# Minibinder substitutions at a cupin surface

A loop tyrosine, flanked by a proline and a histidine, marks the binding site on the target, a cupin type-2 domain-containing protein from Bacilli. The binder is a helical miniprotein of 74 residues. All structures and changes in binding are predictions, not measurements.

Target sequence: MKQPAKITIKTFIFQDNGSIPNHPTYPLLLYKNVITSADNPKAVLAENNWLGQWRGGIAPYHHYHSNSHEVLIVVNGAAQVQLGGEQGERVQIEQGDTIILPAGFGHKLIESSTDFSVIGAYPNGQSYDFYYGKKNERPENLENIKKVPLPDNDPLFGRTGPLFTYWADEK

Starting binder: DEEELVDLLDEYAKATGRPKSALERPHPFADIEELGPLTPEQREIAERILEAVKDKGNAFRELRRALEKVLSKQ

In silico complex, binder last:
């Protein structure tokens, strides 16, 4: 992996839009081009206790997980994704990028190359839920989001990784 | 309309008893394509979803493929 001092880290914060809650304090983190061809993404994630790993695409409708944080590592191709709900931002992602989504953060596939794939994982392999932004998801979804603890490790860099610079609880 | 699609997906999940987590499935669309033969009710919902997405672009190709696979089962 490229070292944290050599990577561009982009952050995204969006308000609860009435449908997609997003996260009240934690930004979505995008590590640009952090994974190299020498890396084994599944092994790195497993060493950092980001488990429940899968490989596939991103759903082409807006969704979020209320009970877990998520990491997505782009292992093939490229995509445009909508982040943070309908009023959020469209972002290009490509092979080598890593996206760390806090619980509640909306995401949707807009378009992709035909070979686009990601590896997904969750802190401690949390059994994640699947929400769409419907009214009947509230207030339970908001209560869930607040209960999701800070992970023990950055998914790529462990206990001292850049995640903890951006995901800081107020005292 | 995305709201209509999301409602159909939710209805399908309720009708099929959607798996609890990704730990039980290898990827997000596995909960669609790995189901056994559908009941008539479940099949009708799956066909409505496929109809809603059949003419959409490349972003929906994996969802279409999963639906086609499950609908091909007897």
């Amino acid at each position: 992996m490229k070292q944290p001092a050599k990577i561009t880290i982009k952050t995204f914060i969006f308000q609860d839009n009435g449908s997609i809650p997003n996260h009240p304090t934690y930004p979505l983190l995008l590590y640009k081009n952090v994974i190299t061809s020498a890396d084994n993404p599944k092994a790195v994630l497993a060493e950092n206790n980001w488990l429940g790993q899968w490989r596939g695409g991103i759903a082409p409708y807006h969704h979020y997980h209320s009970n877990s944080h998520e990491v997505l590592i782009v292992v093939n191709g490229a995509a445009q994704v909508q982040l943070g709900g309908e009023q959020g931002e469209r972002v290009q992602i490509e092979q080598g990028d890593t996206i760390i989504l806090p619980a509640g953060f909306g995401h949707k596939l807009i378009e992709s190359s035909t070979d686009f794939s990601v590896i997904g994982a969750y802190p401690n392999g949390q059994s994640y839920d699947f929400y769409y932004g419907k009214k009947n998801e509230r207030p339970e979804n908001l209560e869930n989001i607040k209960k999701v603890p800070l992970p023990d490790n950055d998914p790529l860099f462990g206990r001292t990784g850049p995640l903890f610079t951006y995901w800081a609880d107020e005292k | 309309d995305e709201e209509e699609l999301v409602d159909l997906l939710d209805e399908y999940a309720k009708a099929t008893g959607r798996p609890k987590s990704a730990l039980e499935r290898p990827h997000p669309f596995a909960d669609i394509e790995e189901l056994g033969p559908l009941t008539p009710e479940q099949r009708e919902i799956a066909e409505r979803i496929l109809e809603a997405v059949k003419d959409k672009g490349n972003a929906f190709r994996e969802l279409r493929r999963a639906l086609e696979k499950v609908l091909s089962k007897q």

Each round modifies the reference, meaning the best design so far, and is compared with it.

## Helices 2 and 5

Round 1 pairs L23S with L63R. Provided both are present, the binder's hold is predicted to loosen. In the reference, binder Leu23 has no stable target partner and Leu63 only grazes target Tyr61. The variant cannot be placed reliably. Losing two leucines may disturb the binder's own packing, but neither substitution is tested alone.

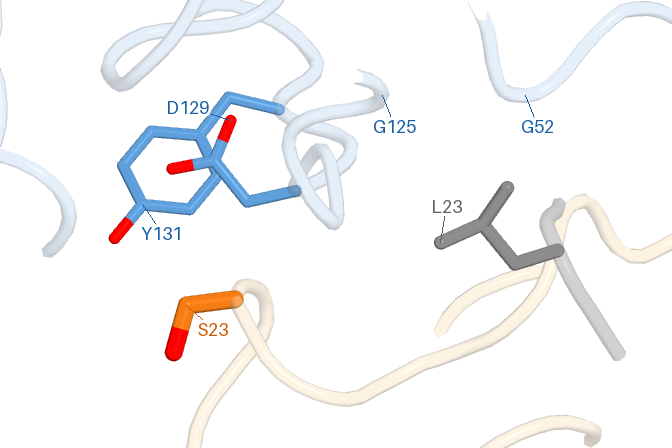
L23S on the reference pose, with the old side chain gray, the new one orange and target Gly52, Gly125, Asp129 and Tyr131 blue. In every panel, a dashed line is a polar contact in that particular model; the text follows the consensus of the predictions, so the two can differ.

In round 2, E24A in helix 2 has a neutral influence on predicted binding. Neither glutamate nor alanine engages the target consistently here, and the starting design remains the reference.

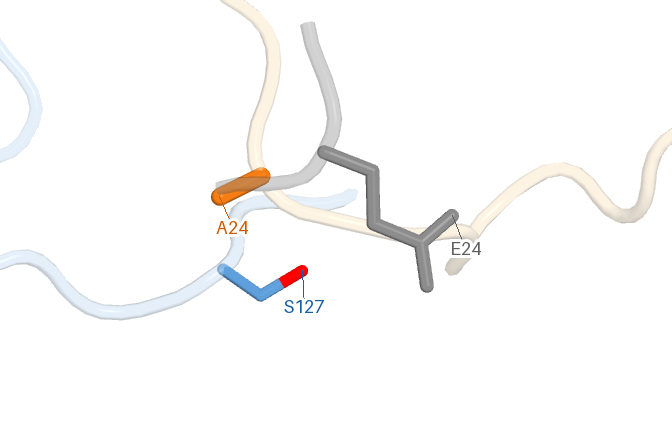
E24A beside target Ser127.

When R61M is applied in round 3, binding is expected to weaken. Binder Arg61, in helix 5, lies against target Thr114 and hydrogen-bonds to its backbone. A methionine side chain cannot donate that bond, which may contribute, although the variant's pose is too uncertain to tell.

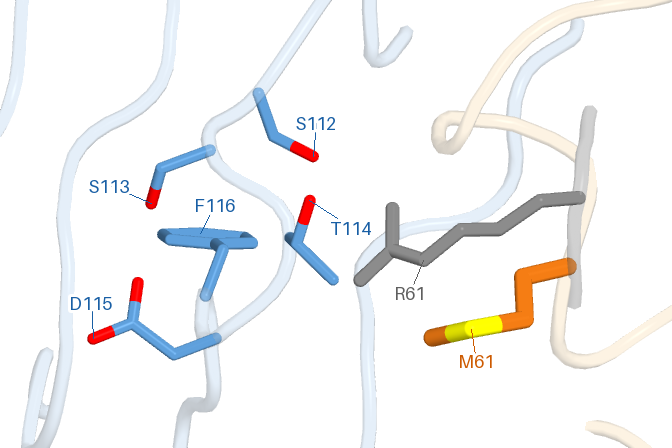
R61M with target Ser112 through Phe116.

## Helix 3 and its surroundings

Round 4 combines H27V, P28M, F29N and F60M. Judged against the reference, the variant's modelled hold is looser. Beforehand, binder His27 brushes target Trp54 through Gly56, Pro28 rests on target Trp54, Phe29 covers target Ala59 and Pro60, and Phe60 meets the same proline. No dependable pose remains. Aromatic faces suit proline rings, so losing both phenylalanines is a plausible cause, though the four effects cannot be separated.

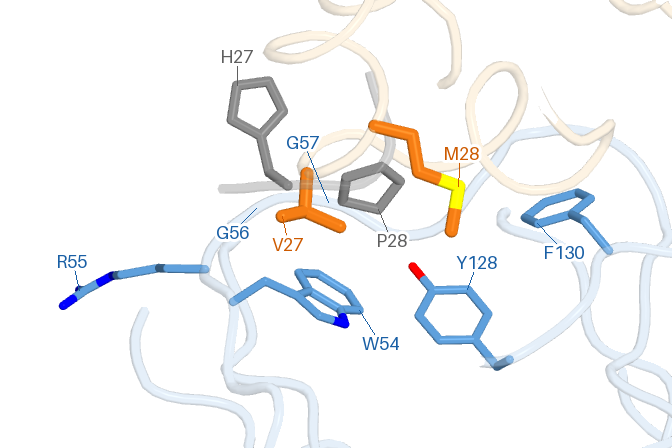
P28M and H27V on the reference pose, with target Trp54 through Gly57, Tyr128 and Phe130.

Applied to the reference in round 5, the set K20R, R25S, P26A and A30E favors predicted binding, and all four carry forward. Where binder Lys20 skimmed target Ser127 and Tyr128, Arg20 packs against and hydrogen-bonds to target Tyr132, as suits its flat, polar guanidinium group. Ala26 trades the proline's backbone hydrogen bond with target Arg55 for packing on target Trp54. Ser25, in a loop, gains a faint contact with target Tyr128, while position 30 stays unengaged.

The pose also shifts: binder Glu24 now reaches target Tyr61 and Phe130, while binder Arg61 and Glu62 lose their bonds to the target backbone. No single substitution can be credited.

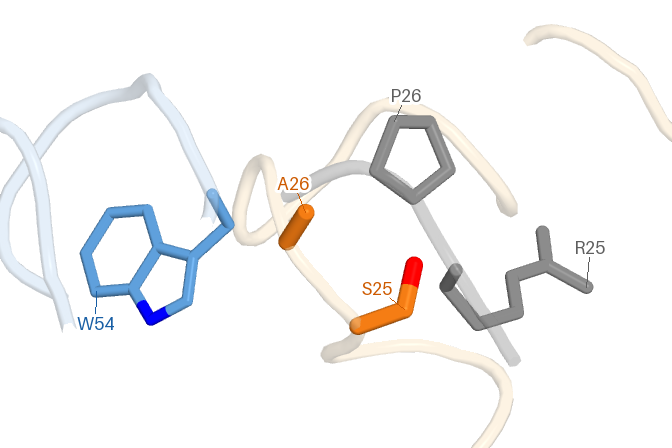
P26A and R25S with target Trp54.

## Contacts around target Pro60 and Tyr61

Round 6 tests the F60Y mutant, and computed binding is greatly diminished. Binder Phe60 sits against target Pro60, whereas the tyrosine variant finds no reliable pose. The only addition is a hydroxyl, suggesting that this spot lacks the room or the polar partner for it.

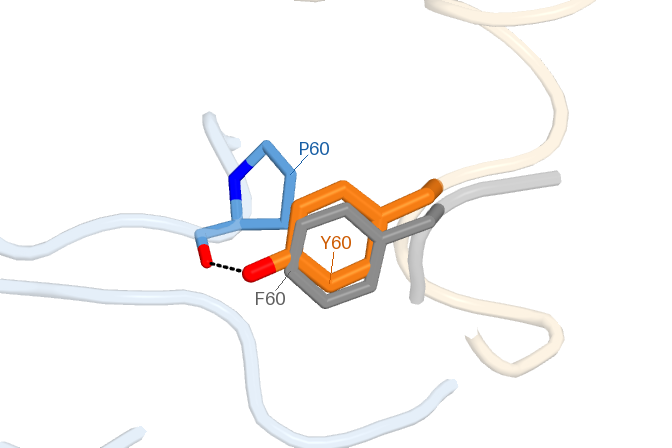
F60Y beside target Pro60.

Round 7 introduces V6I, R20T, E24Y and A26E. With these present, the hold is predicted to loosen. Binder Ile6 keeps the valine's contact with target Tyr132 but not Tyr61, and Thr20 loses the arginine's grip on Tyr132. Tyr24 lies against the target's aromatic rings without the glutamate's hydrogen bonds to those two tyrosines. Glu26 gains bonds to target His63 and His107 but approaches target Glu70, where repulsion may offset them. Any of these changes could contribute.

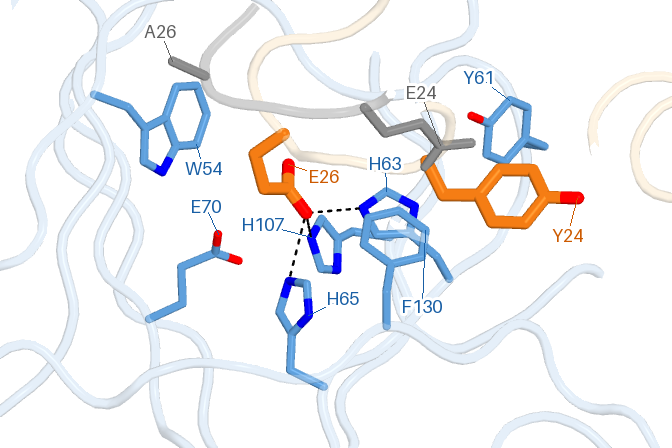
A26E and E24Y with target Trp54, Tyr61, His63, Glu70, His107 and Phe130.

In round 8, E24A, now within the binding region, favors predicted binding and joins the reference. Alanine gives up the hydrogen bonds to target Tyr61 and Tyr132 but still touches target Phe130. Binder Arg20 spreads onto target Phe130 and Tyr131, and binder Arg61 regains its bond to target Thr114, although Asn58 leaves target Glu111. A smaller side chain may let its neighbors settle better. The substitution was neutral in round 2, so its value appears to depend on the surrounding sequence and pose.

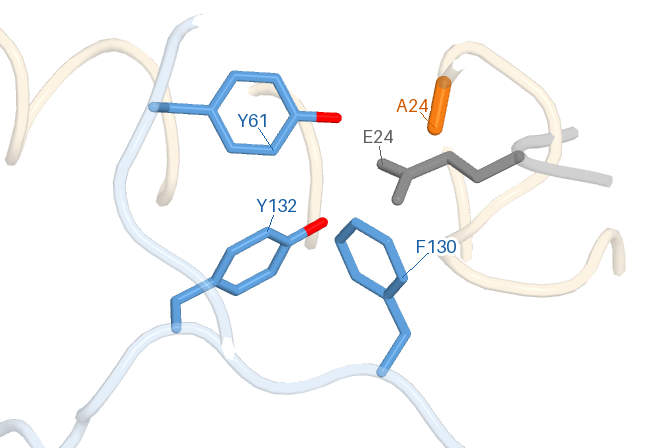
E24A with target Tyr61, Phe130 and Tyr132.

## Helix 3 and the flanking helices

When E34Q is applied in round 9, binding is expected to weaken. Neither residue at this helix 3 position has a lasting target contact, so the contacts do not explain the result.

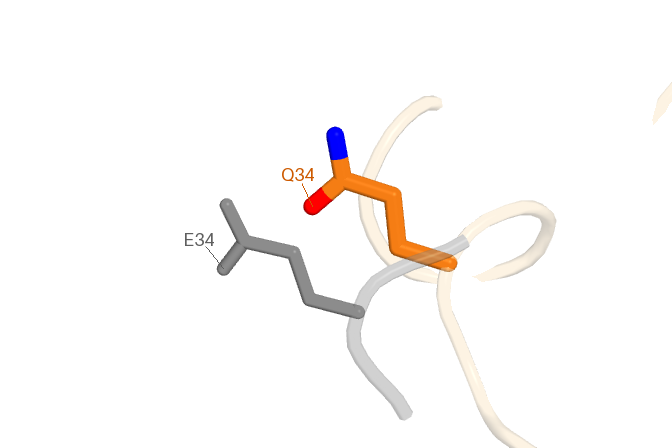
E34Q, with no target residue close enough to draw.

Round 10 joins R20L and F60A. Relative to the reference, the modelled hold is far looser, and the variant has no trustworthy pose. It removes both the arginine lying across target Phe130, Tyr131 and Tyr132 and the ring covering target Pro60. Either loss could matter.

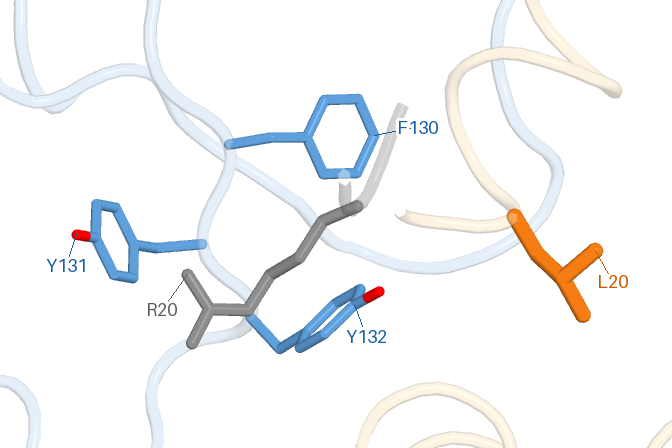
R20L on the reference pose, with target Phe130, Tyr131 and Tyr132.

Applied in round 11, the helix 1 pair E2H and D7Q strongly disfavors predicted binding. Binder Glu2, although close to target Glu86, forms a salt bridge with target Lys108, rests on Tyr61 and bonds to the backbone of target His62. Binder Asp7 pairs with target Lys134. The variant cannot be positioned with confidence, plausibly because neither replacement offers these lysines a negative charge.

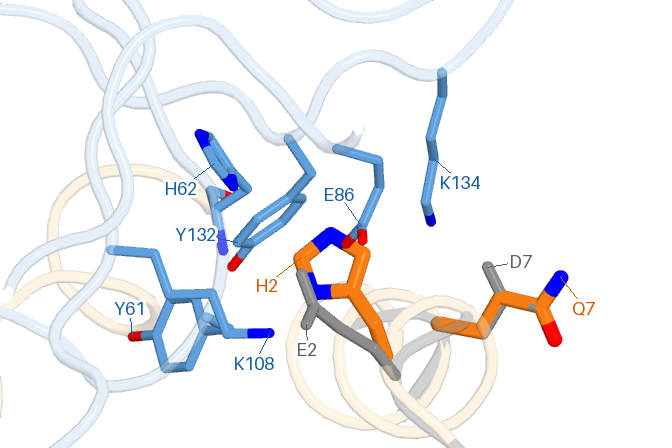
E2H and D7Q on the reference pose, with target Tyr61, His62, Glu86, Lys108 and Lys134.

Round 12 tests the double mutant R20L and N58K, and computed binding is sharply diminished. Leu20 retains only a glancing contact with target Tyr132. Lys58, in helix 5, loses the asparagine's bond to the backbone of target Ser112. The links from binder Asp10 to target Lys134 and from binder Arg61 to the target Thr114 backbone also break, so the cost may be spread across the interface.

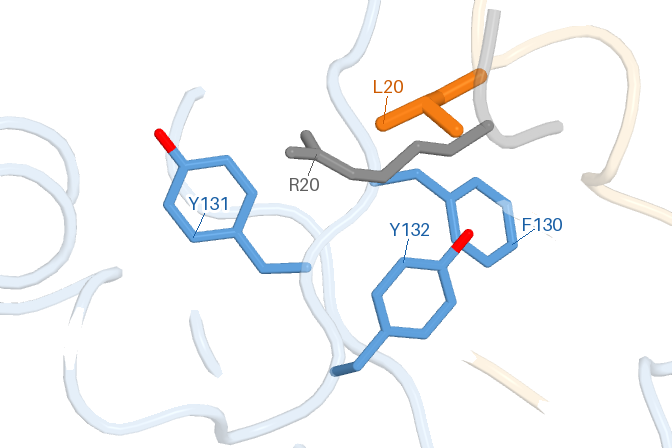
R20L with target Phe130, Tyr131 and Tyr132.

## Helices 1 to 3

Round 13 brings Y12F in helix 1 and P28K in helix 3. Provided both are present, the hold is predicted to tighten greatly, and both carry forward. Neither position steadily touches the target before or after. Instead, binder Ala24 gains a backbone hydrogen bond to target Tyr61 and packing against Tyr61 and Tyr132, while binder Arg61 again loses its bond to target Thr114. An indirect effect on the binder's shape is plausible, but cannot be assigned to either substitution.

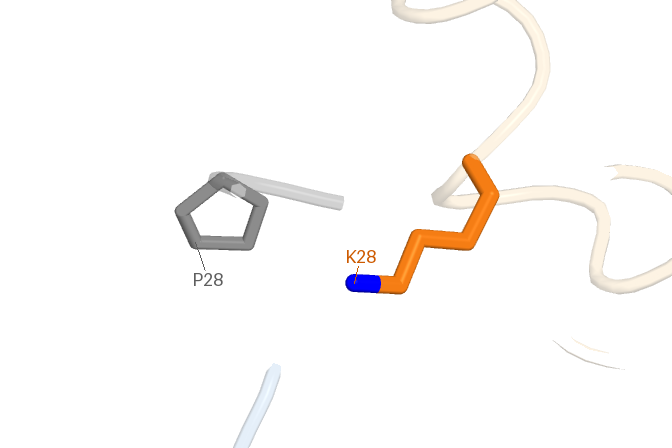
P28K, with no target residue near enough to show.

In round 14, the combination of L9Q, R20L, A26E and H27V within the binding region strongly disfavors predicted binding. In the reference, binder Leu9 meets target Tyr61, and Arg20 spans target Phe130 through Tyr132 while bonding to the Phe130 backbone. Ala26 nestles against target Gly57, Ile58 and Ala59, and His27 rests on target Trp54 and bonds to target Tyr128. With all four altered, no credible pose emerges and the individual costs are unknown.

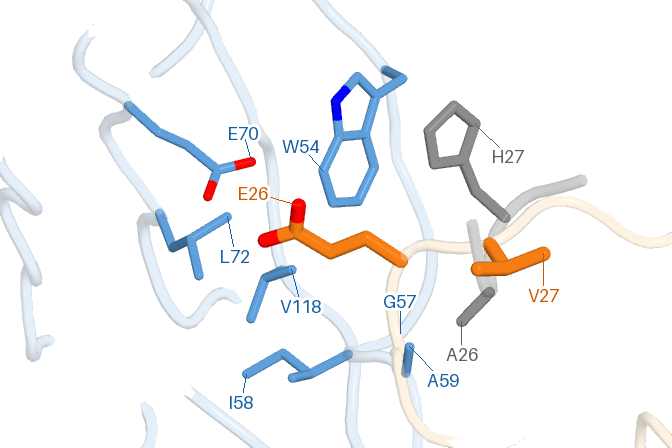
A26E and H27V on the reference pose, with target Trp54, Gly57, Ile58, Ala59 and Glu70.

When A26L is applied in round 15, binding is expected to weaken greatly. Leucine loses the alanine's contacts with target Gly57 through Ala59, and the pose shifts. Binder His27 reaches target Ala59 and Lys28 reaches target Trp54 and Tyr128, but Ala24 separates from target Tyr61 and Tyr132. The larger side chain probably does not fit against this loop.

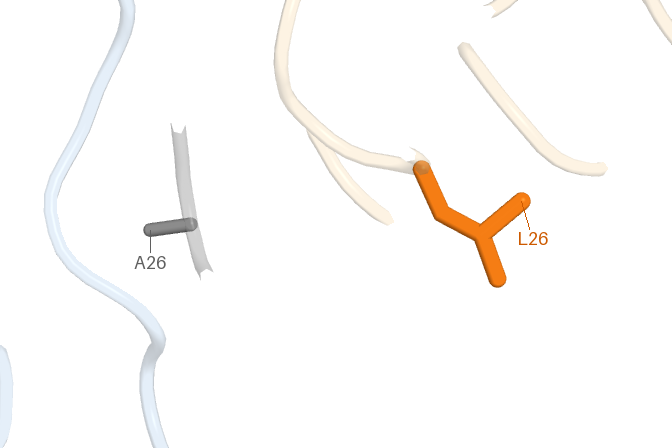
A26L in the variant's pose, with no target residue close enough to draw.

## The interface as a whole

The best design is that of round 13, carrying Y12F, K20R, E24A, R25S, P26A, P28K and A30E. It is predicted to bind far better than the start, with a confidently modelled interface.

Final binder: DEEELVDLLDEFAKATGRPRSALASAHKFEDIEELGPLTPEQREIAERILEAVKDKGNAFRELRRALEKVLSKQ

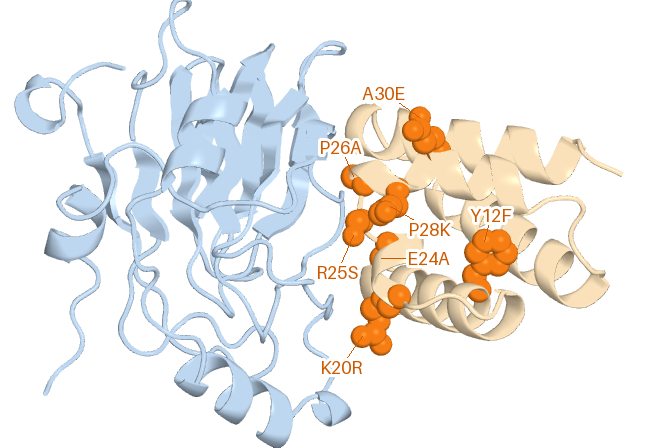
The final complex, with the target pale blue, the binder pale orange and side chains that differ from the start as orange spheres.

The predictions favor a binder that surrounds target Tyr61 and covers the neighboring rings. Nonpolar Val6, Leu9 and Phe29 meet that tyrosine, Phe29 and Phe60 share target Pro60, Arg20 lies along target Phe130 through Tyr132, and His27 spans target Trp54 and Tyr128. Small side chains suit binder positions 24 and 26 in this pose. Acidic residues at binder positions 2, 7 and 10 complement target Lys108 and Lys134, and Asn58 bonds to the target Ser112 backbone, although these roles rest on modelled contacts and combined substitutions.

The predictions argue against bulk at binder position 26, tyrosine at 60, methionine at 61 and, for unexplained reasons, glutamine at 34. Less directly, they also disfavor replacing Arg20 with a shorter, uncharged residue or neutralizing the helix 1 acids that face the target's lysines.